# Nanobody variants against a Lactobacillales transcriptional regulator

The target was a transcriptional regulator from Lactobacillales, possibly a single domain of the full protein. Its site was a patch of helices and loops, and the binder was a 115-residue nanobody (VHH). All structures and binding effects described here were predicted by computation, not measured.

Target sequence: MVRFNIKAYLMDKSLTIYRVSKESGYGYTTIHRSFNKAQSQATSLNIRDLDALARAQQMEMWQVLKELENGYQKPDPDQESLVKNKRDSKSDG

Starting nanobody: QLQLVESGGGLVQAGGSMRLSCAASRNSDLIMMGWHRQAPGKQRELVAKIYDDYTRYADSVKGRFTISRDNTKNTVYLQMNSLKVEDTAVYYCAAIDDYPDPNYWGQGTQVTVSS

Numbering runs sequentially along each chain and follows no antibody scheme. In the starting model, binder residues M32, K49, Y51 and R56 clustered around target M11. Binder D52, R56 and D98 formed salt bridges with target K7, D12 and K22, respectively.

All substitutions were in the nanobody. Each variant was compared with the parent sequence, meaning the best design up to that point.

## CDR2 and CDR3 around target K7 and M11

Variant 1 combined I50V with Y99K and was predicted to be tolerated, ranking about level with the parent sequence, which was kept. Binder I50 had only grazed target M11, and Y99 had been just as marginal at target S14 and R19. There may have been little to lose, although the variant could not be placed reliably on the target.

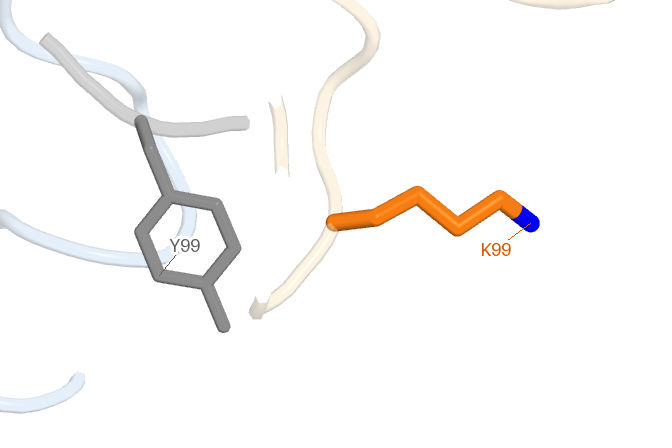
Y99K, with the old binder laid onto the new pose, the old side chain gray and the new one orange; target residues, blue in close-ups, are too distant to appear here. Throughout, dashed lines are the polar contacts of just the one model drawn; only those that persist from model to model count as bonds in the text.

Variant 2, carrying D52E, R56L and I96A, came out behind in the prediction and was dropped. Binder D52 and R56 had paired with target K7 and D12, while I96 had lightly touched target S14 and T16. Leucine cannot form a salt bridge, and glutamate holds its charge farther out than aspartate. Either change could have hurt, but the new pose was too uncertain to tell.

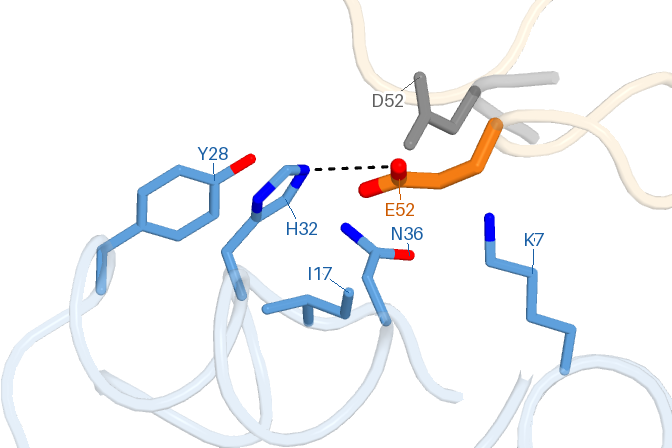
D52E, shown with target K7, I17, Y28, H32 and N36.

Y54H and I96D gave a predicted loss in variant 3 and were not kept. Binder Y54 had rested against target K7, and histidine offers a smaller ring for that packing. Aspartate also put a charge in place of the hydrophobic I96. Without a dependable pose, both explanations remained guesses.

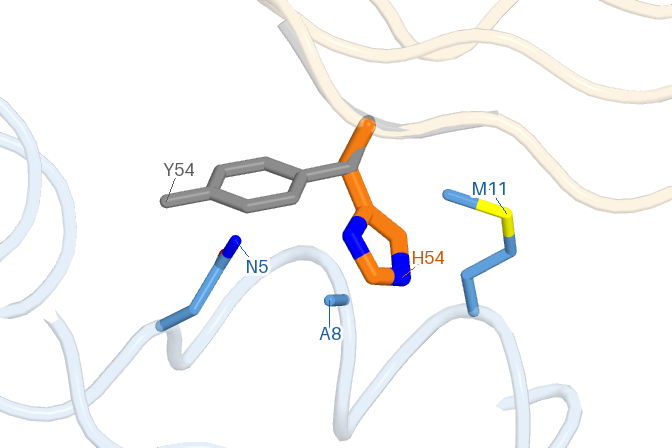
Y54H beside target N5, A8 and M11, with the old binder laid onto the new pose.

In variant 4, Y51R, I96L and P100T were together predicted to be damaging, so the parent sequence stood. Binder Y51 had packed against target M11 and T16 and hydrogen-bonded to the I17 backbone. The backbone of binder P100 had bonded to target S14, whereas I96 had made little contact. No reliable pose emerged, but a flexible, charged arginine may have been a poor replacement for an aromatic ring.

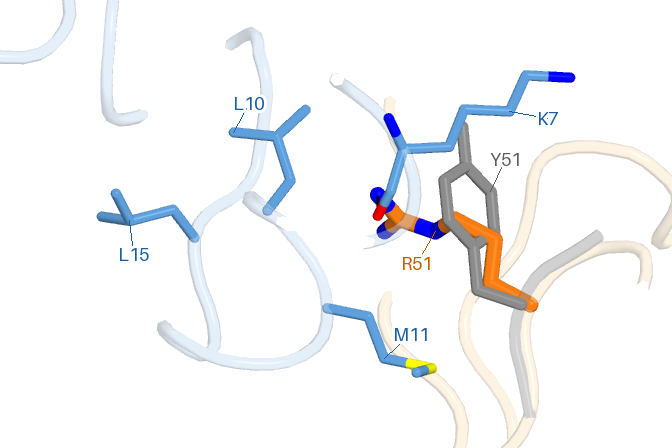
Y51R among target K7, L10, M11 and L15, with the old binder overlaid on the new pose.

Variant 5 paired Y51R with R56Y, fell behind in the prediction and was set aside. It altered two of the binder residues around target M11 and removed the charge that had paired with target D12. Its placement was also uncertain. The shared Y51R suggested that arginine suited this position poorly, though it was never tested alone.

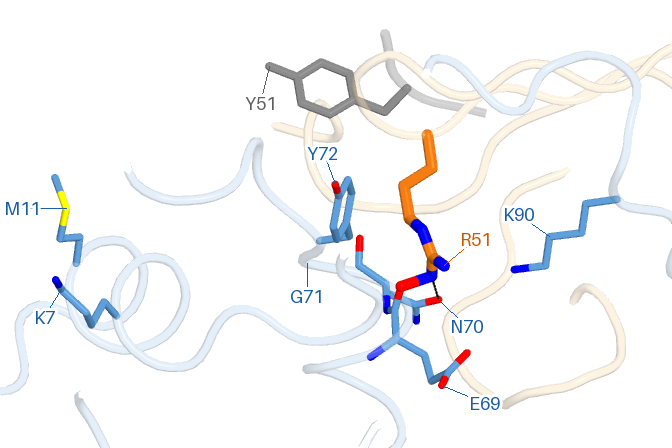
Y51R, shown with target K7, M11, E69, N70, G71, Y72 and K90.

## CDR1 and the neighboring loops

L30D, alone in variant 6, produced a predicted gain and entered the parent sequence. Leucine had only skimmed target T16 and Y28, whereas aspartate formed a hydrogen bond with Y28. The pose shifted, bringing binder Y99 against target Y18 and K22. A hydrogen-bond acceptor probably suited this polar edge better than a hydrocarbon side chain.

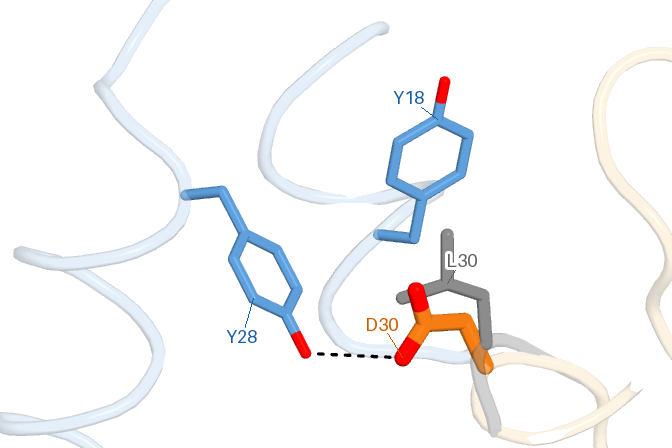
L30D near target Y18 and Y28, with the old binder laid onto the new pose.

Variant 7 introduced D30F, P100G and N103R, for a predicted loss, and was dropped. Phenylalanine could not reproduce the hydrogen bond from binder D30 to target Y28. Binder P100 had scarcely reached target R19, and N103 had lacked a steady partner, though glycine may have loosened CDR3. The model gave no trustworthy pose in which to check these ideas.

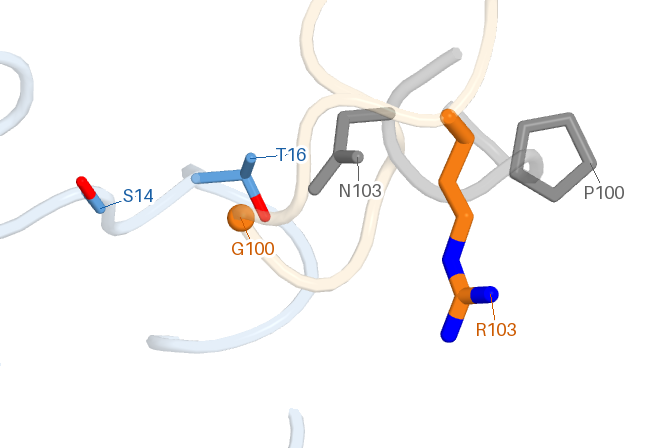
N103R and P100G with target S14 and T16, the old binder overlaid on the new pose.

With M32Y and Y57N, variant 8 came out far ahead in the prediction and became the parent sequence. Binder M32 had packed against target M11 and S14. Tyrosine extended that packing to target L15 and T16 and hydrogen-bonded to the backbone of L10, M11 and L15. Binder Y57 had brushed target D78 and E80, while N57 had no lasting contact.

As the pose shifted, binder D29 engaged target H32 and binder D30 met target T16. Binder Y51 lost its bond to target I17, and Y99 left target Y18 and K22. Position 32 showed the more visible change, but this variant alone could not apportion the credit.

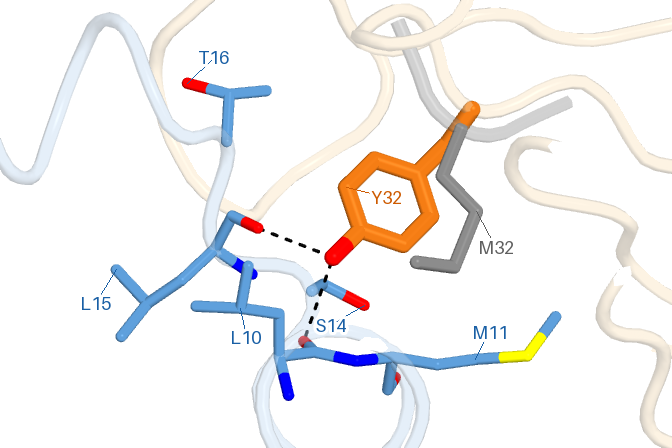
M32Y, shown with target L10, M11, S14, L15 and T16.

R56L, I96V and D98M, in variant 9, were predicted to be highly damaging and were discarded. Binder R56 had formed a salt bridge with target D12. Binder D98 had formed another with target R19, besides contacting T16 and Y18, while binder I96 had remained peripheral. Losing both charge pairs was a plausible cause, although the new pose was unreliable.

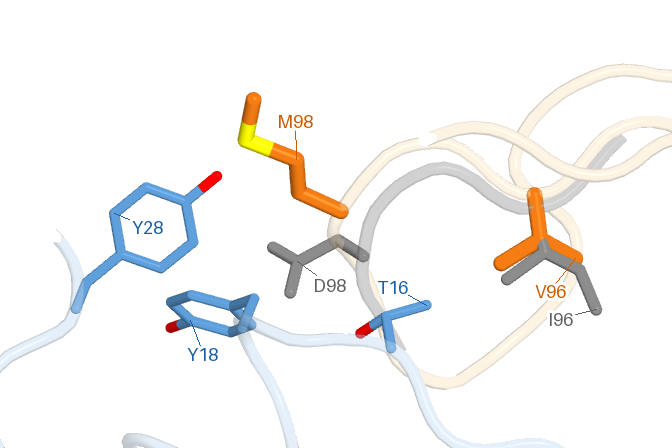
D98M and I96V near target T16, Y18 and Y28, with the old binder laid onto the new pose.

Variant 10 made the single reversal N57Y and showed a large predicted loss, so N57 stayed. Neither side chain held a steady target contact. Yet the pose moved, and binder D29 lost its packing against target H32, while D98 and Y99 lost hydrogen bonds to target T16 and R19. Asparagine therefore mattered in this background and may have supplied much of the gain in variant 8. Direct contacts did not explain why.

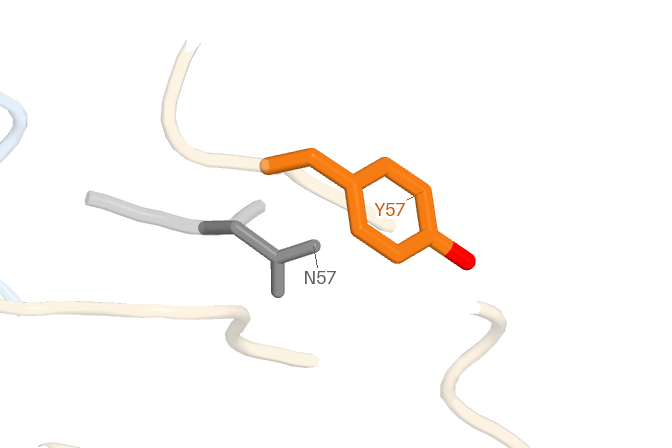
N57Y, with no target residue close enough to be drawn.

P102N was predicted to be tolerated in variant 11, with no clear change in rank, and the parent sequence was retained. Neither proline nor asparagine touched the target consistently. The pose was different, however, so a similar rank did not imply a similar geometry.

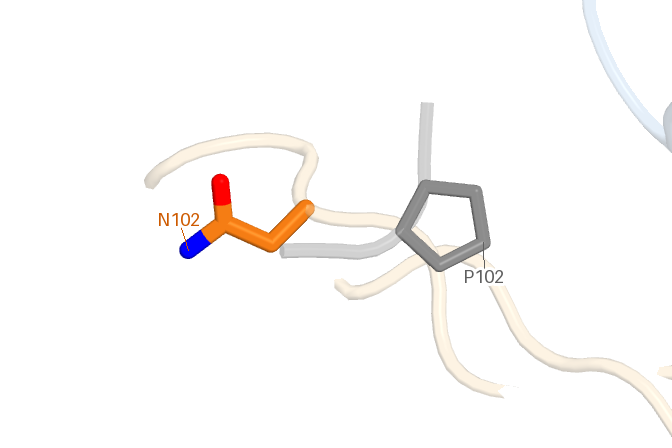
P102N, with no target residue within drawing range.

D29R left variant 12 far behind in the prediction and was rejected. Binder D29 had formed a salt bridge with target K7 and had both hydrogen-bonded and packed against target H32. Arginine found no steady partner, and in the shifted pose binder D30 lost its contacts with target T16 and I17. Reversing the charge beside a lysine probably unsettled this stretch of CDR1.

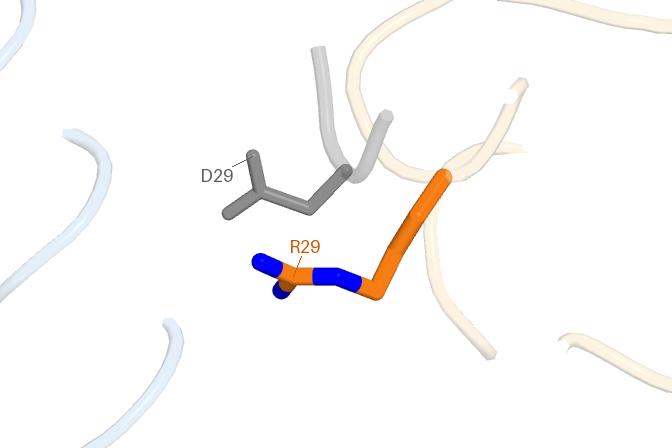
D29R, with the old binder overlaid on the new pose and no target residue near enough to draw.

## CDR3, the framework face and the CDR2 edge

Variant 13 brought together Y32M, Y99R and P102N. The set was predicted to be advantageous, and all three entered the parent sequence. Binder M32 gave up the tyrosine's hydrogen bonds but packed against target L10, M11 and S14. Binder Y99 had contacted target R19, whereas R99 lay against target Y18 and Y28, aromatic rings that can suit arginine's flat, charged end.

In the shifted pose, binder D30 left target T16 and replaced D29 as the partner of target H32. Binder framework residue H36 gained hydrogen bonds to target S81 and the L82 backbone. P102N had been neutral alone, hinting that the other substitutions mattered more, but neither was isolated.

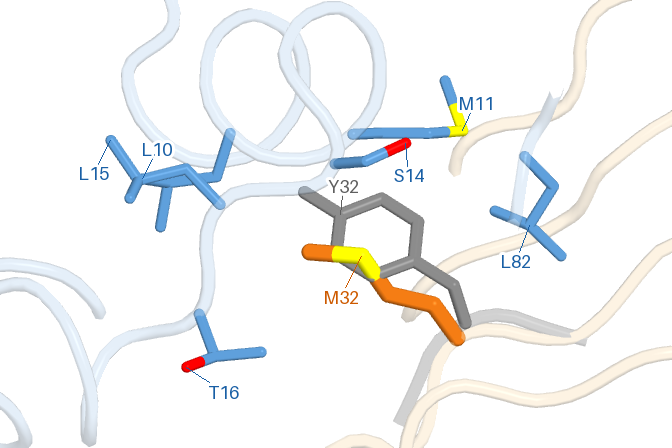
Y32M among target L10, M11, S14, L15, T16 and L82, with the old binder laid onto the new pose.

D30F, R99I and N103R brought a predicted loss in variant 14 and were not kept. Binder F30 lost the hydrogen bond to target H32 and only grazed target N36. Binder I99 still packed against target Y18 and Y28, but R103 traded packing against target V83 for a faint contact with D78. The pose moved, and binder H36 and L46 lost contacts with the target's E80 to L82 stretch. Any of these changes could have contributed.

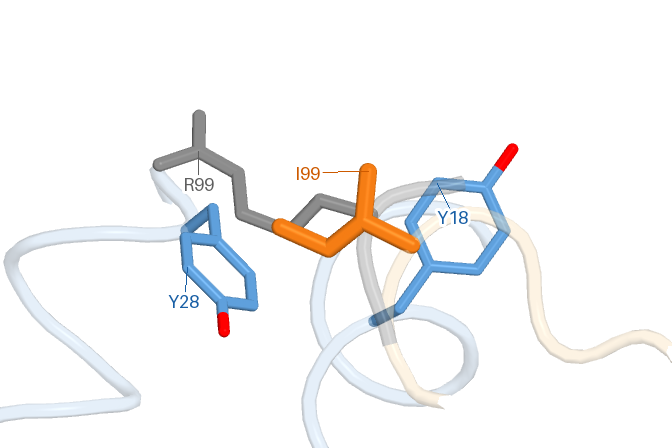
R99I, shown with target Y18 and Y28.

Variant 15, R56K alone, came out about even in the prediction, and the parent sequence kept its arginine. Lysine preserved the salt bridge to target D12 but not the packing against target M11, and binder K49 lost contact with target L82. Positive charge appeared to matter more here than the exact side chain.

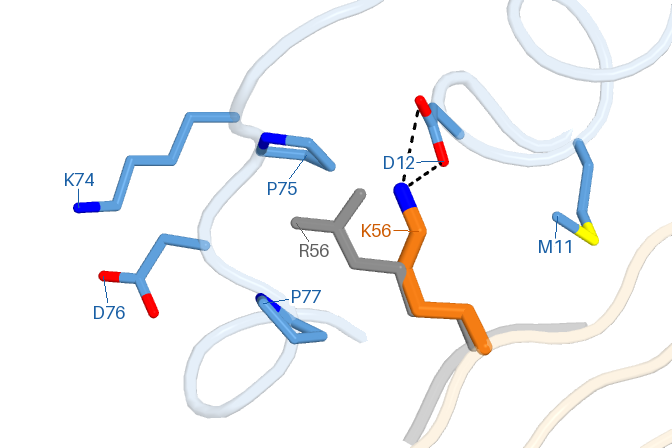
R56K, shown with target M11, D12, K74, P75, D76 and P77.

Combining R56K with D101Y in variant 16 caused a large predicted loss, and the pair was dropped. Binder K56 again paired with target D12. Binder D101 had formed a hydrogen bond with target T16 and a salt bridge with R19, packing against both and Y18. Tyrosine held none of these contacts, and the shift in pose rearranged CDR1 and broke the hydrogen bonds of binder H36. Because R56K alone had been tolerated, D101Y was the likely cause.

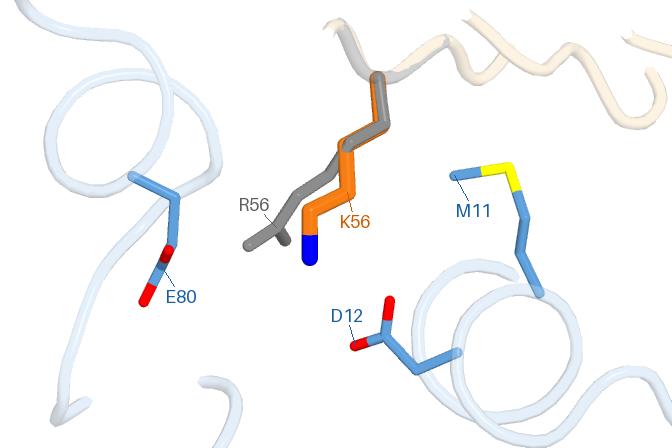
R56K near target M11, D12 and E80, with the old binder overlaid on the new pose.

D98N, in variant 17, was predicted to be strongly damaging and was not adopted. Binder D98 had hydrogen-bonded to target Y28 and the Y18 backbone, whereas asparagine merely packed against Y18. CDR1 contacts rearranged, and binder L46 lost target E80 and L82. The two side chains are nearly the same size, which suggested a need for the carboxylate's charge or its two accepting oxygens.

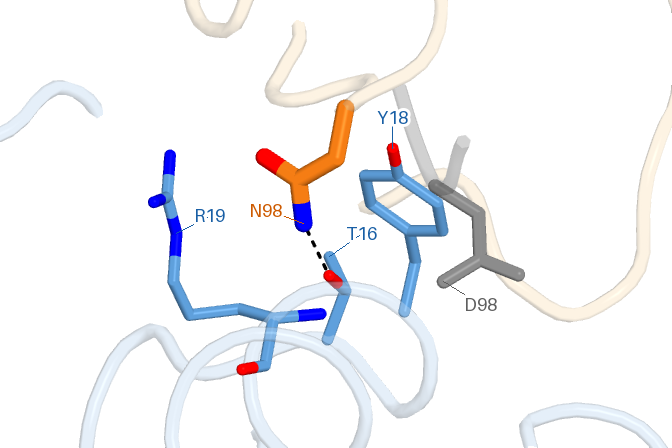
D98N beside target T16, Y18 and R19, with the old binder laid onto the new pose.

Variant 18 carried N57Y, I96L and P100T and came out behind in the prediction, leaving the parent sequence unchanged. Binder position 57 again had no steady contact. Binder L96 kept target S14 but exchanged L82 and V83 for T16, and T100 barely reached target Y18, where proline had packed. Binder M32 and L46 also lost some packing, while D98 rearranged its bonds. N57Y had hurt on its own earlier, but its share here could not be separated.

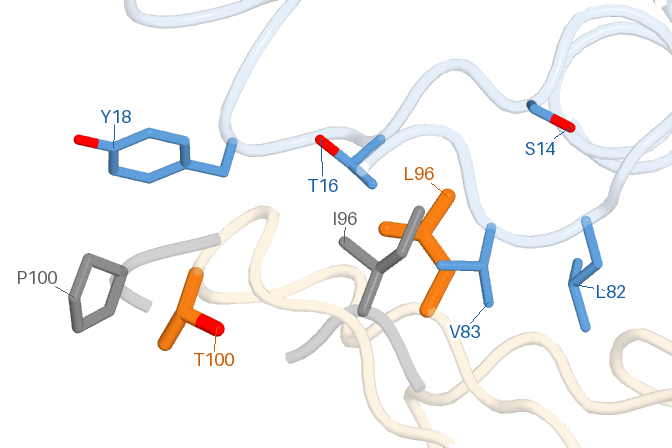
I96L and P100T, shown with target S14, T16, Y18, L82 and V83.

## The whole interface

Variant 13 was the best design overall, far ahead of the start in the prediction and with a confidently modelled interface. Its net substitutions were L30D, Y57N, Y99R and P102N.

Final nanobody: QLQLVESGGGLVQAGGSMRLSCAASRNSDDIMMGWHRQAPGKQRELVAKIYDDYTRNADSVKGRFTISRDNTKNTVYLQMNSLKVEDTAVYYCAAIDDRPDNNYWGQGTQVTVSS

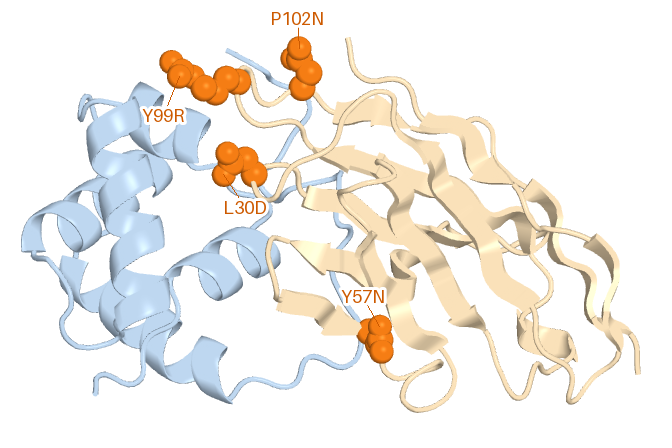
The whole final complex, with the target pale blue, the binder pale orange and the side chains that differ from the start as orange spheres.

The predictions favored a binder that surrounded target M11 with aromatic or long side chains, here M32, K49, Y51 and Y54. Complementary charges flanked this patch: binder D52 for target K7, and arginine or lysine at 56 for target D12. Aspartate was favored at binder position 30 for target H32, at 98 for target Y28 and the Y18 backbone, and at 101 for target T16 and R19. Binder R99 and P100 packed against target Y18, while H36, L46, A94, I96, N103 and W105 met the target's E80 to V83 loop. Asparagine was preferred at binder position 57 despite making no steady contact.

The predictions most clearly disfavored tyrosine at binder positions 57 and 101, neutralizing D98, and reversing the charge of D29. Arginine at 51 or 103, leucine at 56 and phenylalanine at 30 also looked worth avoiding, although they were tested only in combinations.